# Replacing residues in a minibinder for bacterial thioredoxin

The target is a bacterial thioredoxin, a thiol reductase.

Target sequence: MNMKPTVEIDEANFETEVLRSSQPVLVEFATGWSLPSMMLDGALDEIAAEFVDRLKVATVKLDRSPNLGLWYGIRCIPTMLYFVDGEVSIGIFGTTSKEAILSQLKPAISSRHMPEPNLINMTSTTKPQSYAP

Starting binder: PPPPNPDSEPGLIIVRYAELMAQYEAGEISAEEVLRQFREAAAEKRRTFRPLSYAQARRMGLSPEKVEESLRKLDEALDEVERELERLAA

Predicted complex (target, then binder):
């Protein structure tokens, strides 16, 4: 109830908090100046609270951790990557709606399967993802 | 071509910086070239970010004070990177 709903990630804790997490992790890649990122925080807090036992919600501030952006090929803000067992399962690009996020995640959350990567309907979805070790 | 969305544009300025540094570390470009290319990207970002951010804030129902806070944070981040690159190229 009084727990912080999201986790701030940087290069120092990314492996522990994301790659080695026992729960799936929804990671937002944001910047300190981006208005959609500032406003998305409320939606992510709600998701974190609603799914507290089923997933972790985390945020990377790219202005403070730019190499994570390069590593994962981040080309728009916000971008959210859904990690399962240390691997990216779903990418959500440029959307800010809580409902759009949940619609992309609900099959994966309820089934615990490793679904095919989902692509959001906002822009082209053929951009390669780079998340190698 | 349509103006870039400040939050969805290809080649985000901070990610662009990381790309330039990777090229420098691989020996593909000099520190001076990193500084030159970063300055060009930063100037373009400064030129475009203010009007796009006000338009975005209007669509989102956000106050002008939020836009000005966003602009200050961008300027601080860009200035810090430029100072680091100037030291690297010195």
């Amino acid at each position: 109830m009084n727990m912080k709903p999201t986790v701030e990630i940087d290069e120092a804790n990314f492996e522990t908090e994301v790659l080695r997490s026992s729960q799936p992790v929804l990671v937002e890649f944001a910047t300190g100046w981006s208005l959609p990122s500032m406003m998305l925080d409320g939606a992510l807090d709600e998701i974190a609270a609603e799914f507290v036992d089923r997933l972790k919600v985390a945020t990377v501030k790219l202005d403070r951790s730019p190499n994570l952006g390069l590593w994962y090929g981040i080309r728009c803000i916000p971008t959210m990557l859904y990690f399962v067992d240390g691997e990216v399962s779903i990418g959500i690009f440029g959307t800010t709606s809580k409902e759009a996020i949940l619609s992309q995640l609900k099959p994966a959350i309820s089934s615990r399967h490793m679904p095919e990567p989902n692509l959001i309907n906002m822009t082209s979805t053929t951009k390669p993802q780079s998340y190698a070790p | 071509p349509p103006p870039p969305n400040p939050d969805s544009e290809p080649g985000l300025i901070i990610v662009r910086y990381a790309e330039l540094m990777a090229q420098y570390e691989a020996g593909e470009i000099s520190a001076e070239e990193v500084l030159r290319q970063f300055r060009e990207a930063a100037a373009e970002k400064r030129r475009t970010f203010r009007p796009l951010s006000y338009a975005q804030a209007r669509r989102m129902g956000l106050s002008p004070e939020k836009v000005e806070e966003s602009l200050r944070k961008l300027d601080e981040a860009l200035d810090e990177v430029e100072r680091e690159l100037e030291r690297l190229a010195a």

Nothing here is measured in a lab; all structures and effects on binding are a model's predictions.

## Step 1: Ser8 to Gln, Ala18 to Glu

What happens with Gln8 and Glu18 in the binder? The pair scores far below the starting design, our first reference. Loop residue Ser8 touches the target's Cys76, and Ala18 in helix 1 rests against its Pro66 and Leu70. The variant cannot be placed reliably, perhaps because a charge suits that nonpolar patch poorly, though either replacement could be responsible.

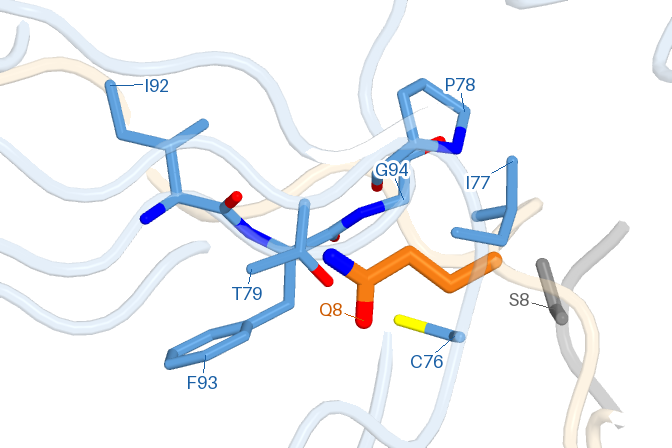
Ser8 to Gln overlaid on the earlier pose, with the old side chain gray, the new one orange and target residues, including Cys76 and Ile77, blue. Throughout, dashed lines are the polar contacts of just the one model drawn; the discussion ignores those that don't recur across predictions.

## Step 2: Leu62 to Ile, Ala77 to Lys

How do Ile62 in a binder loop and Lys77 in helix 3 fare? They are predicted to be helpful, and this design becomes the reference. Ile62 covers the target's Leu35 and Met39, as leucine does. Lys77 keeps alanine's contact with target Trp33 and also reaches Asp63, hydrogen bonding to its backbone. That reach may outweigh binder Ile13 leaving Trp33, but this step cannot separate the two replacements.

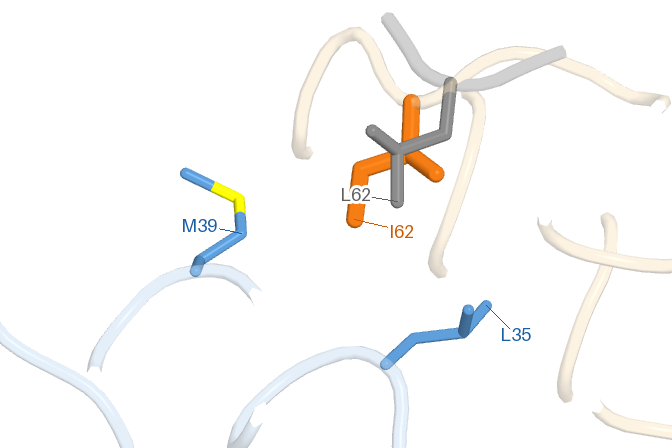
Leu62 to Ile beside target Leu35 and Met39.

## Step 3: Ala57 to Val

What does valine do at position 57 in helix 2? It is predicted to be very harmful. Alanine only grazes target Leu35, valine makes no lasting target contact, and the binder's Gln56 loses target Pro36. A branched side chain may disturb how this helix sits.

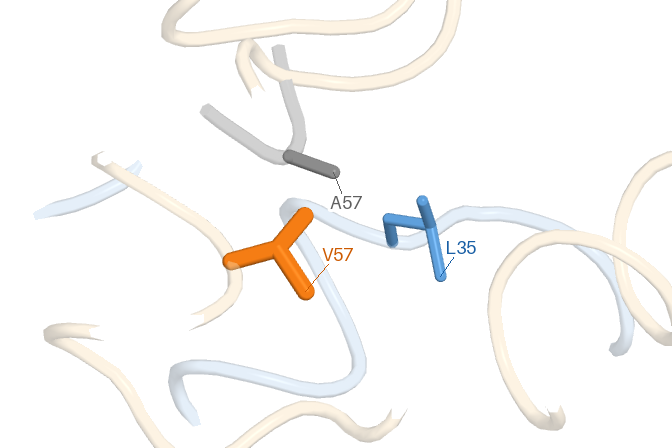
Ala57 to Val near target Leu35.

## Step 4: Ser8 to Ala, Glu9 to Tyr

And Ala8 with Tyr9 in the binder's opening loop? This design scores above the reference and takes its place. Ala8 still touches target Cys76. Where Glu9 has no stable partner, Tyr9 lies against target Arg75 and pairs with it backbone to backbone.

Binder Asp7 also gains a hydrogen bond to the target's Trp33 and contact with its Ile77, while binder Ile14 leaves target Pro66. The loop seems better seated, though neither replacement alone can claim the credit.

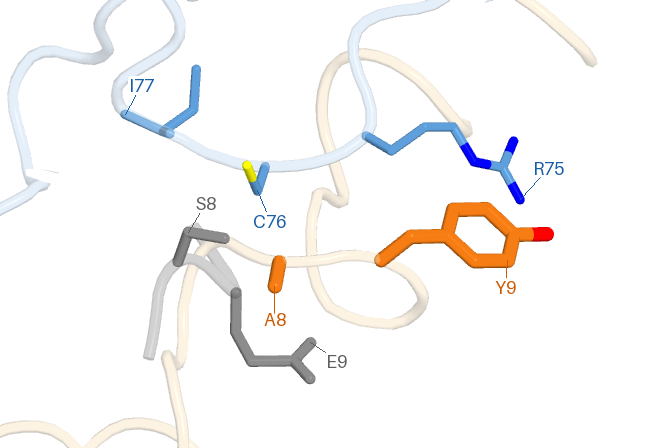
Ser8 to Ala and Glu9 to Tyr with target Arg75, Cys76 and Ile77.

## Step 5: Leu12 to Phe

How does a ring do at loop position 12? The variant is predicted to bind far worse. Leucine nestles against the target stretch from Ile74 to Ile77, whereas phenylalanine leaves the binder's placement uncertain. The site probably depends on leucine's size and shape.

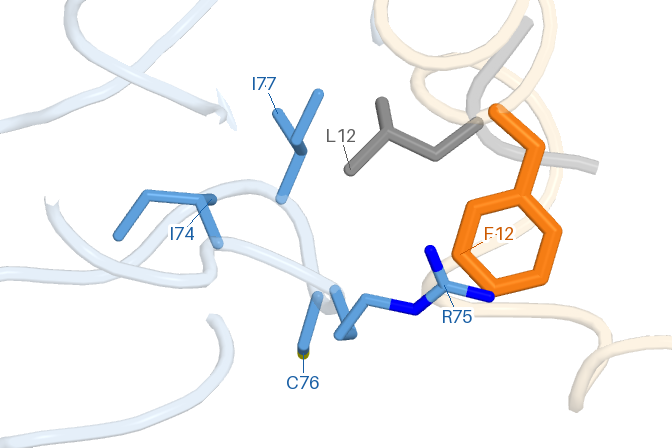
Leu12 to Phe against target Ile74 through Ile77.

## Step 6: Ala8 to Trp, Met60 to Phe

What about two aromatics, Trp8 and Phe60? Together they are inferior by the score. Trp8 touches target Cys76 just as alanine does. In helix 2, methionine spans the target's Pro36 and Met39, but Phe60 keeps only Met39. Binder Ile14 also takes over from Tyr17 at target Pro66. Neither ring finds a new partner for its extra bulk.

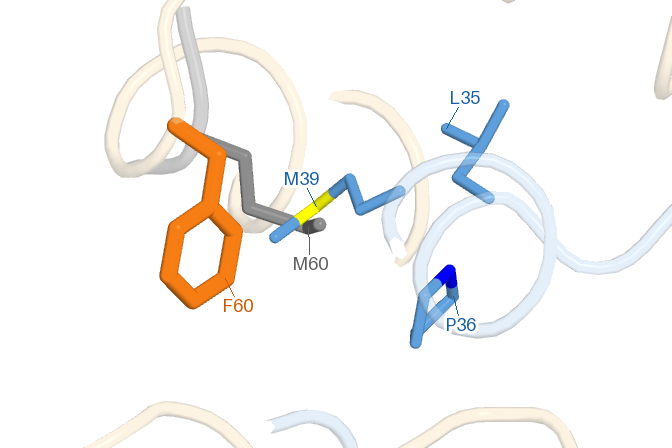
Met60 to Phe with target Leu35, Pro36 and Met39.

## Step 7: Ala57 to Ile, Lys77 to Met

Where do Ile57 and Met77 leave the binder? It scores far below the reference, with no dependable binding arrangement. Methionine lacks the amino group that probably links lysine to target Asp63, and isoleucine again puts a branch near target Leu35. Either could explain the drop.

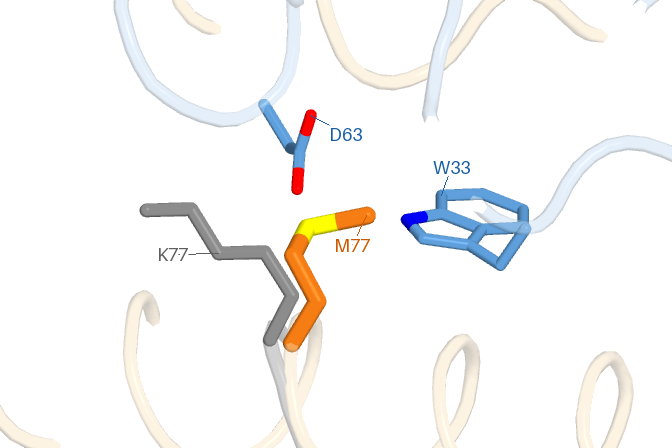
Lys77 to Met beside target Trp33 and Asp63.

## Step 8: Asp7 to Trp, Ala18 to Asn

What follows from giving the binder Trp7 and Asn18? The pair is predicted to be very harmful, and the model cannot settle on a complex. Asp7 hydrogen bonds to the target's Trp33 and Ile77 and touches its Ser34, an arrangement tryptophan may disrupt. Asn18 would meanwhile bring a polar group to target Pro66 and Leu70.

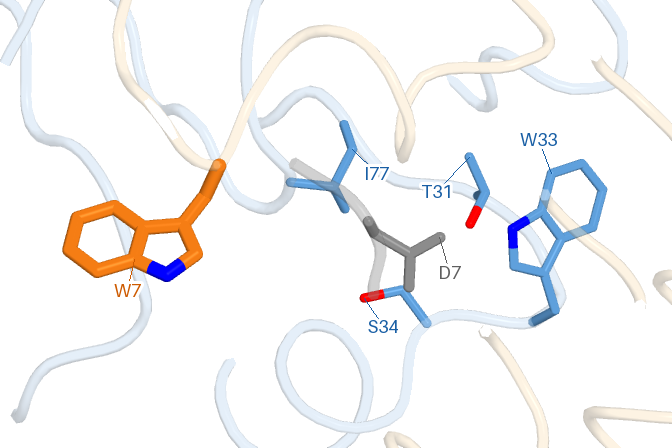
Asp7 to Trp overlaid on the earlier pose, near target Trp33, Ser34 and Ile77.

## Step 9: Asp7 to Leu

What if Asp7 alone changes, to leucine? Predicted binding is far worse. Leu7 holds none of aspartate's contacts, and the binder's Ala8, Tyr9 and Leu12 lose links to the target's Cys76, Arg75 backbone and Ile74, respectively. Aspartate's polar contacts appear to position the whole loop.

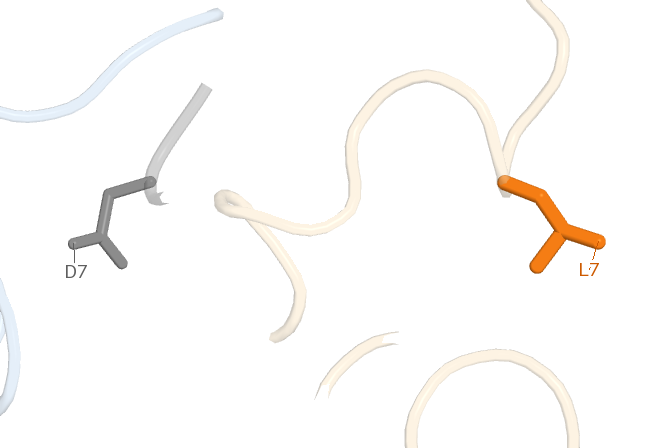
Asp7 to Leu, with the old binder overlaid on the new pose and no target residue close enough to draw.

## Step 10: Leu74 to Ile

Does swapping Leu74 for its isomer matter in helix 3? Isoleucine is far inferior by the score. Leucine presses against target Trp33, while the variant has no trustworthy placement. Since both residues are hydrophobic, the position of the branch likely matters.

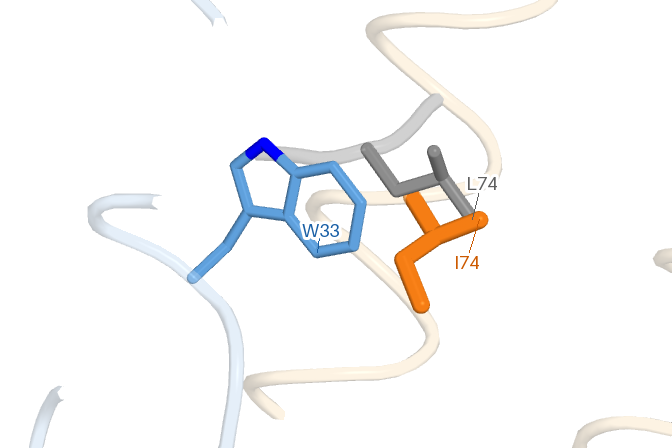
Leu74 to Ile beside target Trp33.

## Step 11: Ile62 to Leu

What does restoring the binder's Leu62 do? It is predicted to be harmless, scoring about level, so the reference keeps Ile62. Both residues touch target Leu35 and Met39, and binder Met60 now reaches Leu35 too. This points to Lys77 as the source of the gain in step 2.

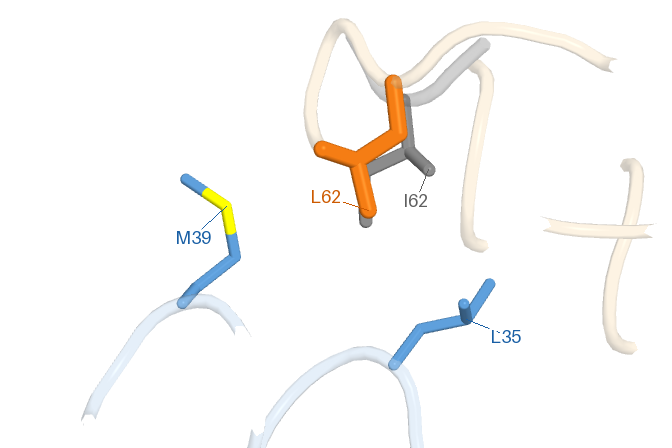
Ile62 to Leu with target Leu35 and Met39.

## Step 12: Met60 to Ile

How does isoleucine compare with the binder's Met60? The two score about the same, and methionine stays. Ile60 keeps target Met39 and trades Pro36 for Leu35, apparently an even exchange of nonpolar contacts.

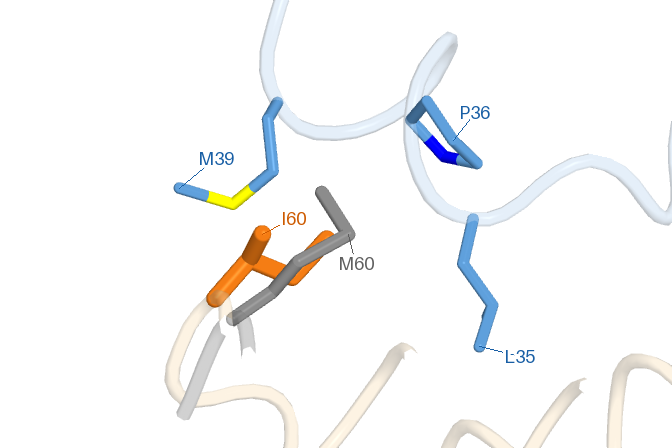
Met60 to Ile among target Leu35, Pro36 and Met39.

## Step 13: Leu74 to Phe

And phenylalanine at binder position 74? It scores below the reference. The ring still meets target Trp33, but binder Asp7 loses its hydrogen bond to that residue and its hold on target Ile77. The larger side chain may shift the packing around the tryptophan.

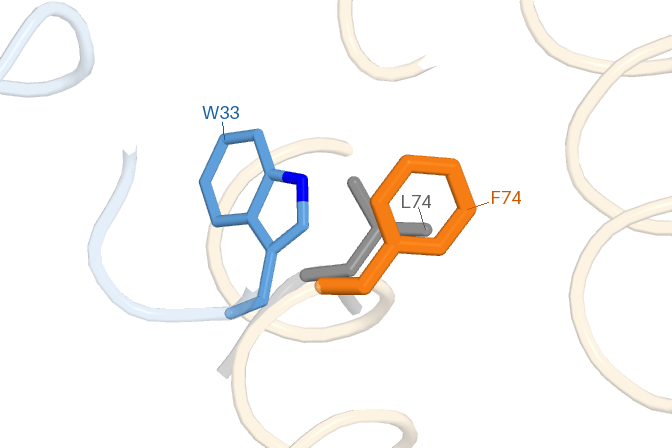
Leu74 to Phe next to target Trp33.

## Step 14: Ile14 to Phe, Ala18 to Phe

How does helix 1 take Phe14 and Phe18? The design is predicted to bind far worse, and its docking becomes uncertain. In the reference, Ile14 fits against the target's Trp33, Leu62 and Asp63, and Ala18 against its Pro66 and Leu70. One or both rings may crowd this face.

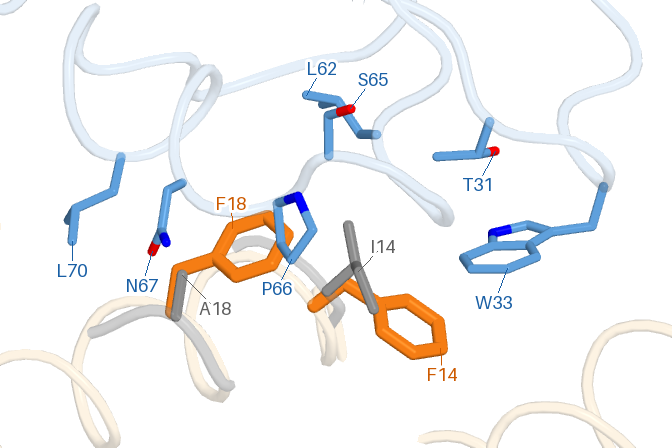
Ile14 to Phe and Ala18 to Phe overlaid on the earlier pose, near target Trp33, Leu62, Pro66 and Leu70.

## Step 15: Leu12 to Arg

What does arginine bring to binder position 12? It is predicted to be very harmful, and no convincing complex emerges. It would put a long, positive side chain where leucine meets target Ile74 through Ile77, including the positive Arg75. Together with step 5, this suggests a need for a compact nonpolar residue.

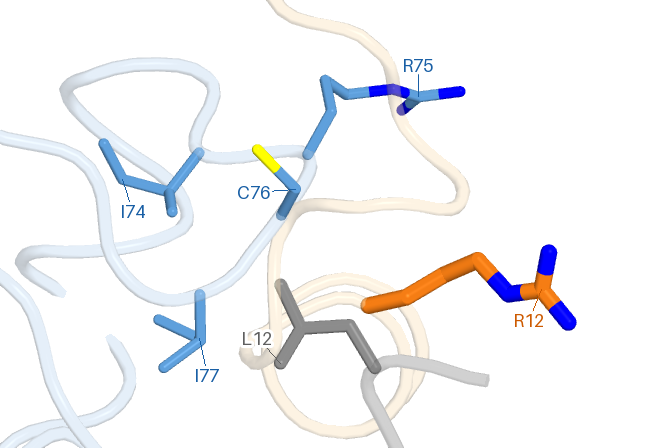
Leu12 to Arg overlaid on the earlier pose, beside target Ile74 through Ile77.

## Step 16: Phe49 to Asp

What happens when Phe49 in helix 2 becomes aspartate? The result is inferior by the score. Phenylalanine's contact with target Trp33 disappears, and binder Ile14 loses the tryptophan too. A small, charged residue presumably cannot sustain this hydrophobic cluster.

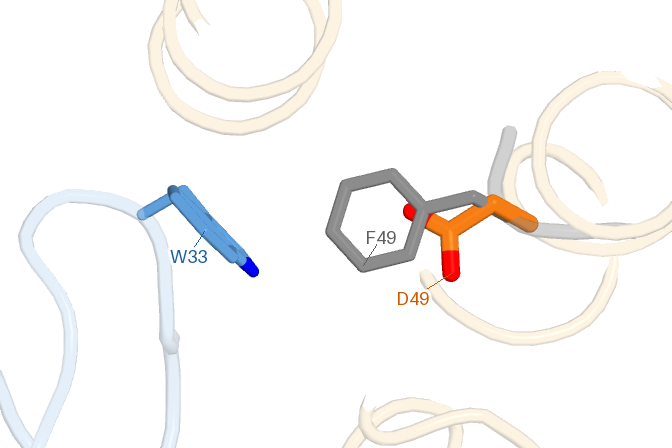
Phe49 to Asp near target Trp33.

## Step 17: Gln56 to Tyr

How does tyrosine fare at position 56 in helix 2? It is superior by the score and gives a new reference. Glutamine touches only target Pro36, while tyrosine covers Leu35 as well. Binder Pro6 and Ser70 also gain contact with Pro36 and Leu35, respectively.

A broad ring plausibly suits this nonpolar surface well enough to offset binder Asp7 letting go of target Ile77, and binder Ala8 of target Cys76.

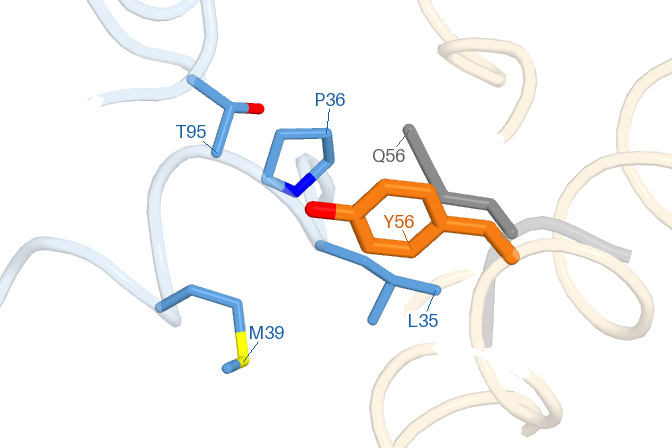
Gln56 to Tyr with target Leu35, Pro36, Met39 and Thr95.

## Step 18: Tyr56 to Met, Lys77 to Leu

What about Met56 and Leu77 in the binder? They score far below the reference. Met56 keeps target Pro36 but loses Leu35, and Leu77 gives up target Asp63 and only brushes Trp33. Binder Pro6 leaves Pro36 too. New contacts from binder Ile14 to target Pro66 and binder Met60 to target Met39 apparently cannot compensate.

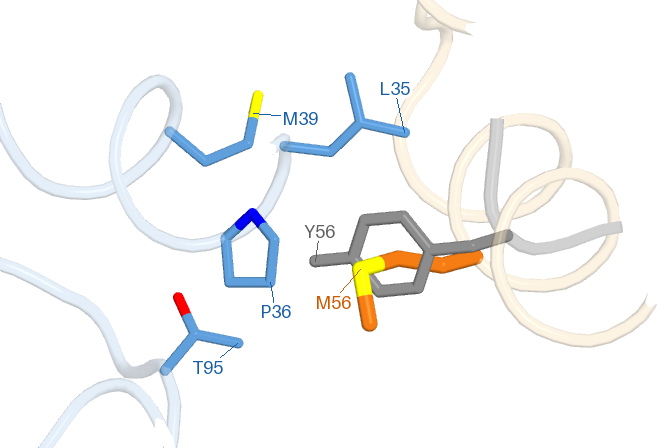
Tyr56 to Met with target Leu35, Pro36, Met39 and Thr95.

## What this target wants

The best design comes from step 17 and scores far above the start. It carries Ser8 to Ala, Glu9 to Tyr, Gln56 to Tyr, Leu62 to Ile and Ala77 to Lys, and its interface is predicted with confidence.

Final binder: PPPPNPDAYPGLIIVRYAELMAQYEAGEISAEEVLRQFREAAAEKRRTFRPLSYAYARRMGISPEKVEESLRKLDEKLDEVERELERLAA

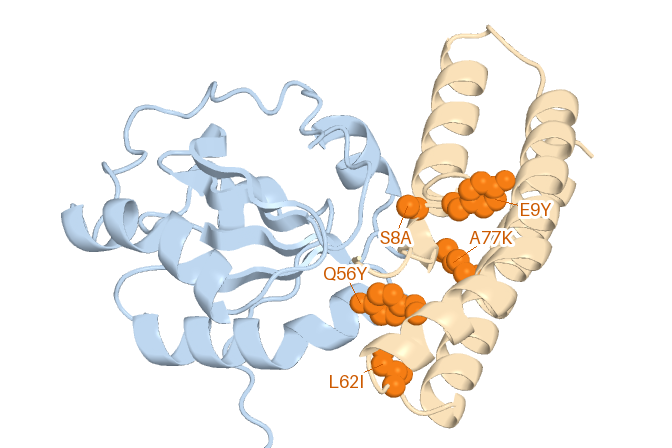
The final complex, with the target pale blue, the binder pale orange and side chains that differ from the start as orange spheres.

The predictions favor surrounding target Trp33 with the binder's Phe49, Leu74, Lys73 and Lys77, with Lys77 also hydrogen bonding to the backbone of target Asp63. In the binder's opening loop, they favor a small polar Asp7, which in the final design bonds to target Trp33 and Ser34, and a leucine at 12 against target Ile74 through Ile77. Ala8 and Tyr9 help as a pair, though neither keeps a steady contact in the final complex.

On the target's Leu35, Pro36 and Met39, the model prefers nonpolar cover, with tyrosine at binder position 56. There is some freedom here, since leucine or isoleucine serves at 62, and methionine or isoleucine at 60.

The predictions argue against hydrophobic replacements at binder position 7, charge at 12 or 49, a ring at 12, branching at 57 and reshaping Leu74. Keeping Ile14 and a small Ala18 also looks prudent, although both change only alongside other replacements.